# A nanobody against a Corynebacterium DUF2283 protein

The target was a DUF2283 domain-containing protein from Corynebacterium, possibly a single domain of it. Its site combined acidic side chains with small nonpolar and aromatic surfaces, spread over strands and neighbouring loops.

Target sequence: MNFNYDPEADAAYLAISQSGALPEKQISAITTEGMEGEIEIDVDEDGKVIGIEFVNASLILPADYLRK

Starting nanobody: QVQLQESGGGLVQTGGSLRLSCKASGRTSSTRFMAWSRQAPGKQREFVASIVLKNGNAYYSGSVKGRFTVSRDNAKETVYLQMNDLKPEDSAVYYCAAIARTFDEDSPGPVAYWGRGTQVTVSS

Predicted complex (target, then binder):
Amino acid sequence: MNFNYDPEADAAYLAISQSGALPEKQISAITTEGMEGEIEIDVDEDGKVIGIEFVNASLILPADYLRK
Amino acid sequence: QVQLQESGGGLVQTGGSLRLSCKASGRTSSTRFMAWSRQAPGKQREFVASIVLKNGNAYYSGSVKGRFTVSRDNAKETVYLQMNDLKPEDSAVYYCAAIARTFDEDSPGPVAYWGRGTQVTVSS
């Protein structure tokens, strides 16, 4: 899997499908109390999950995972 | 490309308020969320607040939560940062960012566009 973290944007993207696929729909606003960011899931026209975006990634993902 | 213009900075006394604006222009359709960061002399740039453009959800660093409010006006392609109860520690250059997503085969993922910044100085 291809995980891409941009520290200037503080956003990360986990690509599940091959590059170049475009989302048709998103599941957005996946968050809860105490979480200072959200997860968004990209879904293609066939209903397949193609990627996962982490908004404010440093505030919602473990620092050990982002430092690699 | 997205171009960003911050405005509203200035000098204010401790306990005062300022409202910053950030107007986005250019190819804004791929922008997912916008953020405010700040940098004081001799310090690393730090996250202040963000707002997701599609749903309006806002997120804050612990140091500003309860004092700062980020908001959006999608029709004007503008986000605002209302800063209340300002402290000398809030003095910094405040930067606006627009975070877009690319699906480029070589570099899929987020990309940030930054403004030039606006100075906020809080006197004691």

All structures and binding effects described here were computed, not measured. Numbering ran sequentially along each chain, without an antibody scheme. Each candidate was made from the reference, the best design up to that point, and compared with it.

## The binder loops over the strands

The first candidate changed isoleucine 99 to asparagine, serine 107 to glycine and proline 110 to asparagine, and predicted binding stayed flat. Binder position 99 lost its packing on target Ala9, position 107 lost a marginal contact, and position 110 moved from target Ala11 and Ala12 to Tyr13. Binder Phe33 and Ala35 picked up Ala9, perhaps compensating. The starting design remained the reference.

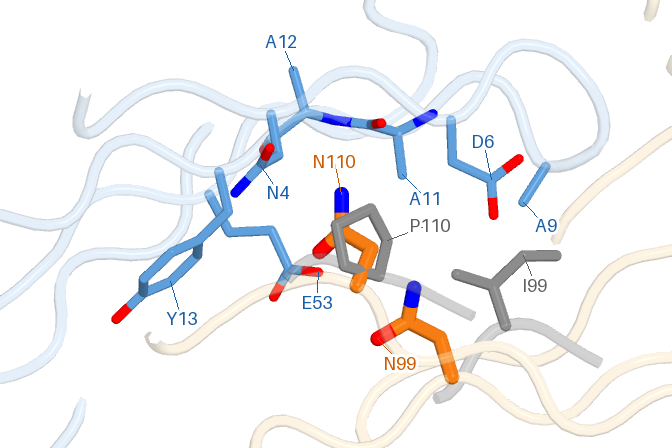
Proline 110 to asparagine and isoleucine 99 to asparagine near target Ala9, Ala11 and Tyr13, with old side chains gray, new ones orange and target residues blue. Here and below, any dashes link polar atoms that lie close in one sampled model; the description keeps to bonds found in a majority of the models.

For the candidate with arginine 32 to lysine, serine 50 to isoleucine and arginine 101 to glycine, predicted binding deteriorated sharply, and no reliable pose emerged. The arginines had formed salt bridges among target Glu40, Asp42 and Glu53, while the serine had hydrogen-bonded to target Asn56. Disturbing these together may have been too costly, though no single replacement could be blamed.

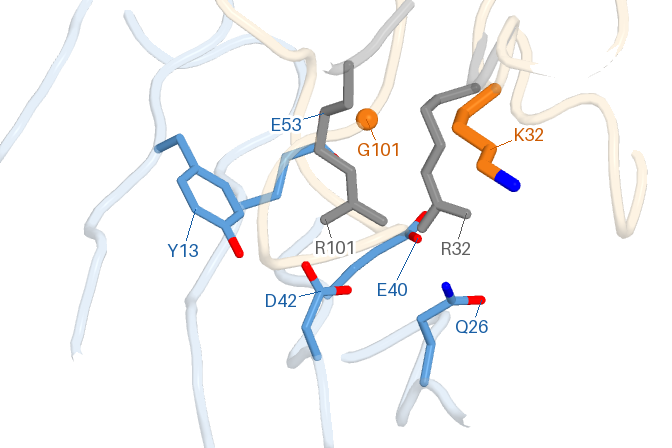
Arginine 32 to lysine and arginine 101 to glycine, laid onto the earlier pose beside target Glu40, Asp42 and Glu53.

## CDR2 and CDR3 on either side of the site

Binding with tyrosine 59 to lysine and proline 108 to threonine was predicted to worsen greatly, and the binder could not be placed with confidence. Binder Tyr59 in CDR2 had lain against target Glu36, Gly37 and Glu38, hydrogen-bonding to the last. Lysine suited that acidic patch in charge but offered no flat ring.

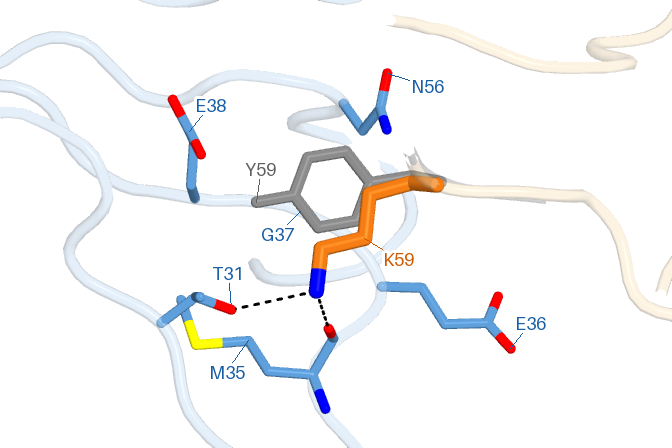
Tyrosine 59 to lysine beside target Glu36, Gly37 and Glu38.

When proline 110 to histidine was applied alone, modelled binding stayed level. The histidine kept the contacts with target Ala11 and Ala12, reached Tyr13 and hydrogen-bonded to Glu53. Contacts with target Asn56 and Ser19 were lost elsewhere, possibly offsetting the gains, and the replacement was not retained.

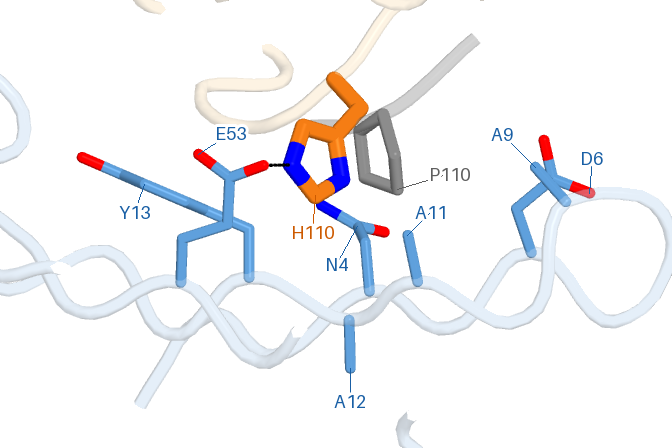
Proline 110 to histidine among target Ala11, Ala12, Tyr13 and Glu53.

For asparagine 55 to glycine, tyrosine 59 to aspartate and valine 111 to alanine, predicted binding fell steeply, leaving no dependable pose. The asparagine and tyrosine had both hydrogen-bonded to target Glu38, whereas the valine had no lasting contact. Aspartate probably also brought repulsion from the target's glutamates.

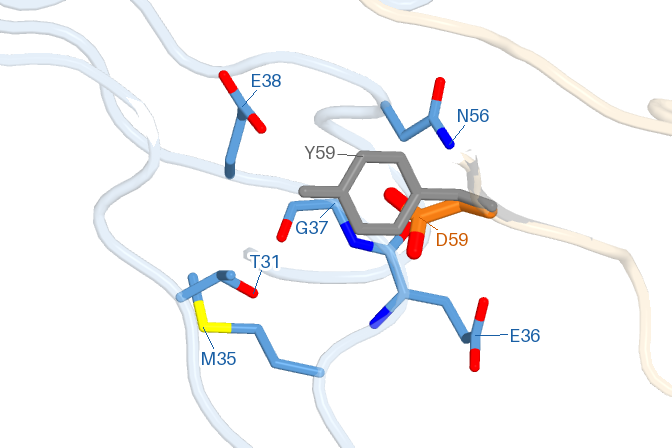
Tyrosine 59 to aspartate, laid onto the earlier pose near target Glu36 and Glu38.

Binding with tyrosine 59 to glutamate, serine 107 to glycine and proline 108 to arginine was computed to be far weaker, again with an uncertain pose. An acid once more replaced the ring beside target Glu38. Removing the proline, whose backbone had bonded to target Asn4, may also have loosened CDR3.

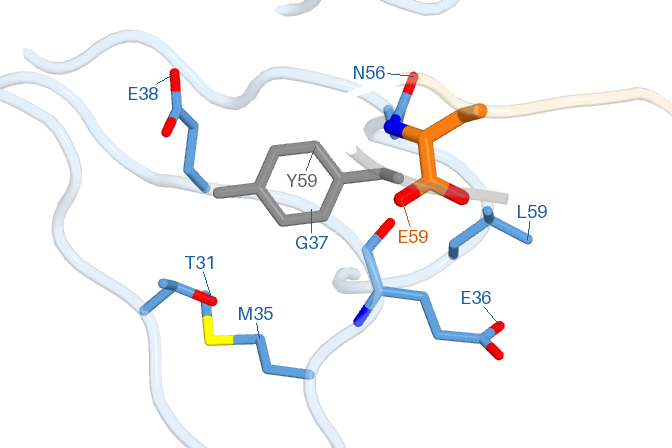
Tyrosine 59 to glutamate near target Glu36, Gly37 and Glu38.

When tyrosine 59 to leucine was paired with serine 107 to isoleucine, predicted binding dropped heavily and the pose was unresolved. The serine had only grazed target Asn4. Leucine preserved nonpolar bulk but lacked the ring and the hydroxyl for target Glu38, suggesting that hydrophobicity alone was insufficient.

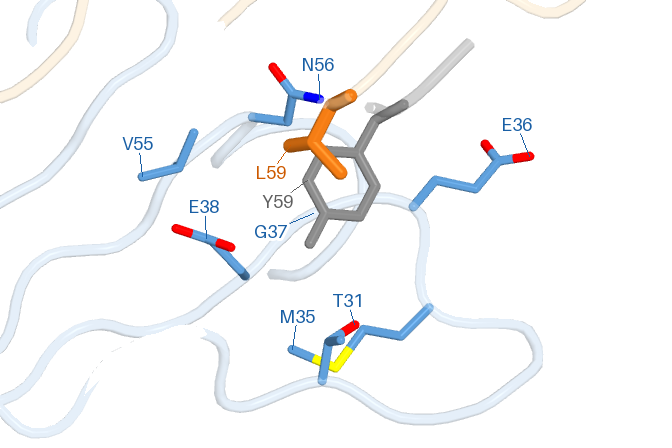
Tyrosine 59 to leucine near target Gly37, Glu38 and Val55.

For asparagine 55 to phenylalanine, binding was predicted to deteriorate, without a trustworthy pose. This lone CDR2 replacement removed a hydrogen-bond donor to target Glu38. A bulky nonpolar ring was presumably a poor neighbour for that carboxylate.

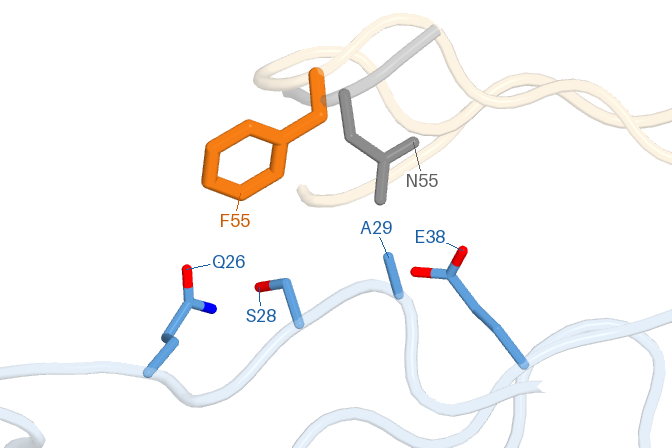
Asparagine 55 to phenylalanine near target Ser28, Ala29 and Glu38.

## CDR3 around target Tyr13

Binding with proline 108 to leucine held in the prediction. The backbone hydrogen bond to target Asn4 gave way to packing against Ala15 and Gln18, apparently an even exchange. The reference was still the starting design.

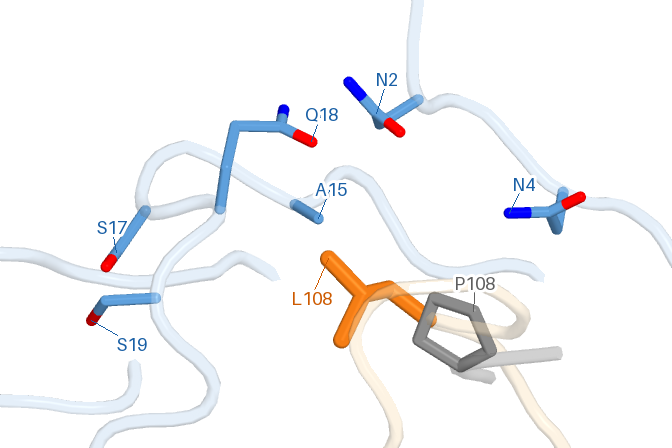
Proline 108 to leucine near target Asn4, Ala15 and Gln18.

When arginine 101 to valine, proline 108 to leucine and proline 110 to histidine were combined, predicted binding rose greatly, and this candidate became the reference. Binder Val101 gave up the salt bridges to target Asp42 and Glu53 but stayed on Tyr13. Binder Leu108 now rested against target Tyr13, Pro23 and Ile50, while binder His110 touched Tyr13 and hydrogen-bonded to Glu53.

Neither proline replacement had helped alone, and valine was never tried alone. Plausibly, the shorter side chain let all three gather around the target's ring while histidine took over a polar contact.

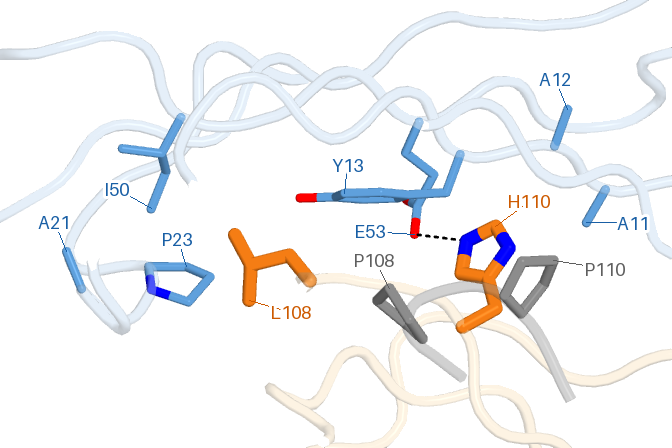
Proline 110 to histidine and proline 108 to leucine around target Tyr13, Pro23, Ile50 and Glu53.

For arginine 32 to lysine with histidine 110 to isoleucine, modelled binding deteriorated severely. Lysine at this CDR1 position touched target Pro23 and Glu53 but lost the salt bridges to Asp42 and Glu53. Isoleucine kept the packing on target Ala11, Ala12 and Tyr13 but could not hydrogen-bond. Target Glu53 was thus deprived of polar partners, a likely cause of the decline.

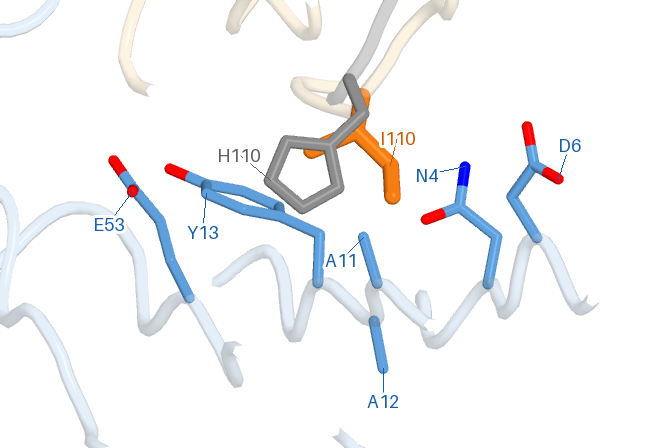
Histidine 110 to isoleucine beside target Ala11, Tyr13 and Glu53.

## The surface around target Val55

Binding with tyrosine 59 to arginine was predicted to worsen drastically, and no credible pose remained. In this reference, the tyrosine also covered target Val55 and Asn56. With no accompanying replacement, the result suggested that positive charge and hydrogen-bond donors could not substitute for the ring's fit.

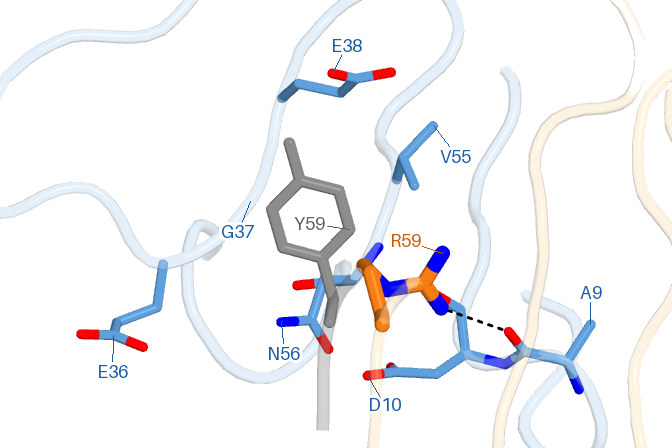
Tyrosine 59 to arginine near target Glu36, Glu38, Val55 and Asn56.

When phenylalanine 33 to leucine was applied in CDR1, predicted binding went up, giving a new reference. The ring had pressed on target Ala11, Glu53 and Val55, which leucine only brushed. The contacts did not explain the gain, although relief of crowding was possible.

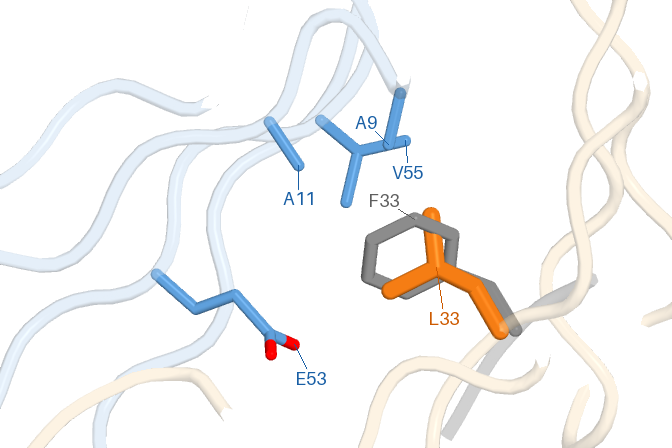
Phenylalanine 33 to leucine near target Ala11, Glu53 and Val55.

## CDR3 from target Ile50 to the Gly20 loop

For leucine 108 to methionine, computed binding persisted essentially unchanged. Methionine kept the contacts with target Tyr13 and Ile50 and added Ala15. The patch seemed to accept either nonpolar chain, and leucine stayed.

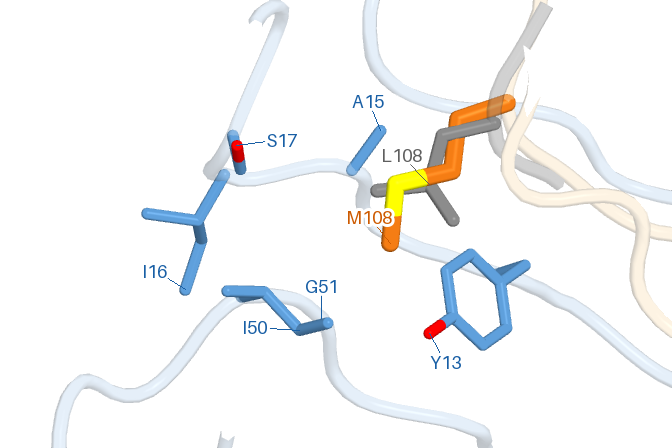
Leucine 108 to methionine beside target Tyr13, Ala15 and Ile50.

Binding with asparagine 57 to histidine and phenylalanine 103 to tyrosine improved in the prediction, and both were carried forward. Binder His57 preserved the hydrogen bond to target Glu38 and added packing against it. Position 103 shifted from target Pro23 onto Gly20, Ala21 and Leu22, hydrogen-bonding to the backbone of the first two. Binder Lys54 also gained a bond to target Ser28. Either replacement could have supplied the benefit.

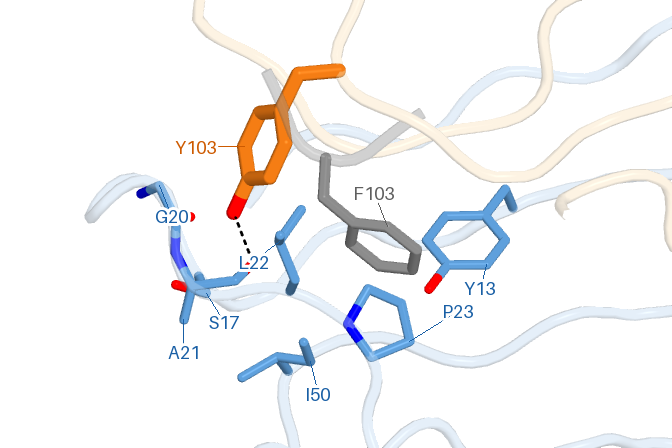
Phenylalanine 103 to tyrosine beside target Gly20, Ala21, Leu22 and Pro23.

When tyrosine 103 to isoleucine accompanied leucine 108 to alanine, predicted binding went down. Isoleucine stayed against the target loop but lost the hydrogen bonds, and alanine scarcely reached target Tyr13 and Ile50. New backbone bonds from binder Asp106 to target Ser19 and Gly20 apparently did not compensate.

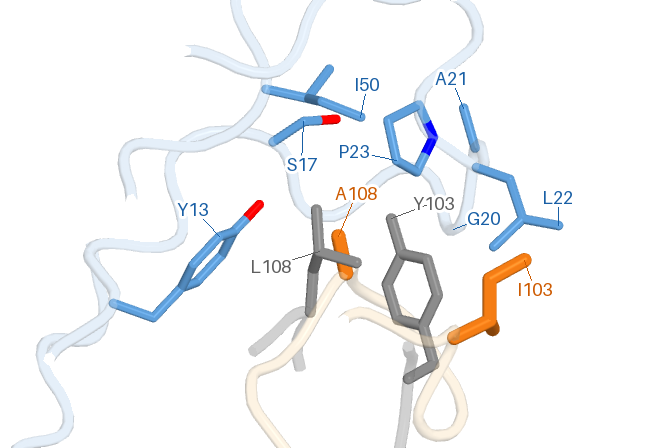
Tyrosine 103 to isoleucine and leucine 108 to alanine near target Tyr13, Gly20, Leu22 and Ile50.

For arginine 32 to tryptophan, tyrosine 103 to serine and histidine 110 to tyrosine, binding was predicted to deteriorate. Tryptophan lay on target Glu53 and Val55 without arginine's salt bridges. Serine kept a bond to target Gly20 but lost Ala21, and the new tyrosine bonded to target Asp6 instead of Glu53. Neglect of the acidic cluster was again a plausible cause.

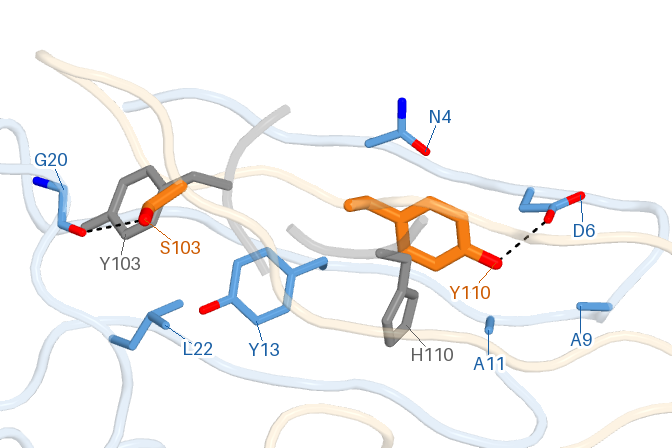
Histidine 110 to tyrosine and tyrosine 103 to serine near target Asp6, Tyr13, Gly20 and Leu22.

## The assembled interface

The best design carried Leu33, His57, Val101, Tyr103, Leu108 and His110. It was predicted to bind far better than the starting nanobody, with a confidently modelled interface.

Final nanobody: QVQLQESGGGLVQTGGSLRLSCKASGRTSSTRLMAWSRQAPGKQREFVASIVLKNGHAYYSGSVKGRFTVSRDNAKETVYLQMNDLKPEDSAVYYCAAIAVTYDEDSLGHVAYWGRGTQVTVSS

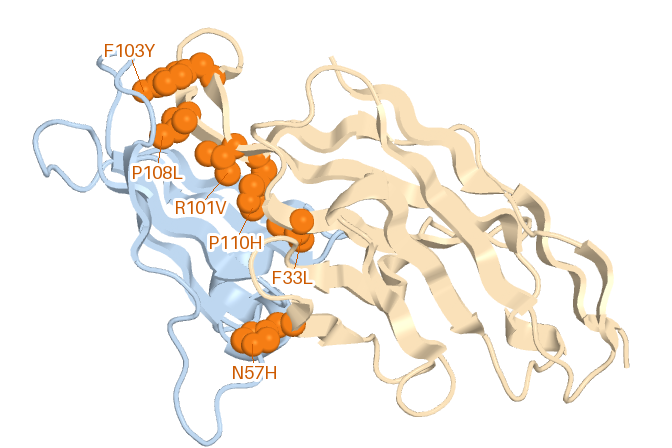
The final complex, with the target pale blue, the binder pale orange and the side chains that differ from the start as orange spheres.

## What the target asked of a binder

Around target Glu38, the predictions favored binder Tyr59, with its ring and hydroxyl, supported by the donors Asn55 and His57. Around target Glu40, Asp42 and Glu53, they favored binder Arg32, with His110 also serving Glu53. Target Tyr13 and Ile50 suited a nonpolar patch of valine at binder position 101 and leucine or methionine at 108. Leucine was preferred to phenylalanine at binder position 33, and tyrosine at 103 offered both packing and hydrogen bonds to the target's loop backbone.

The predictions argued against exchanging binder Tyr59 for charged or aliphatic residues and against phenylalanine at 55. More tentatively, since these replacements came in groups, they disfavored removing the polar partners of target Glu53, shrinking binder Leu108 or giving up the aromatic hydroxyl at 103. On this acidic site, fit and well-placed donors appeared to matter more than positive charge alone.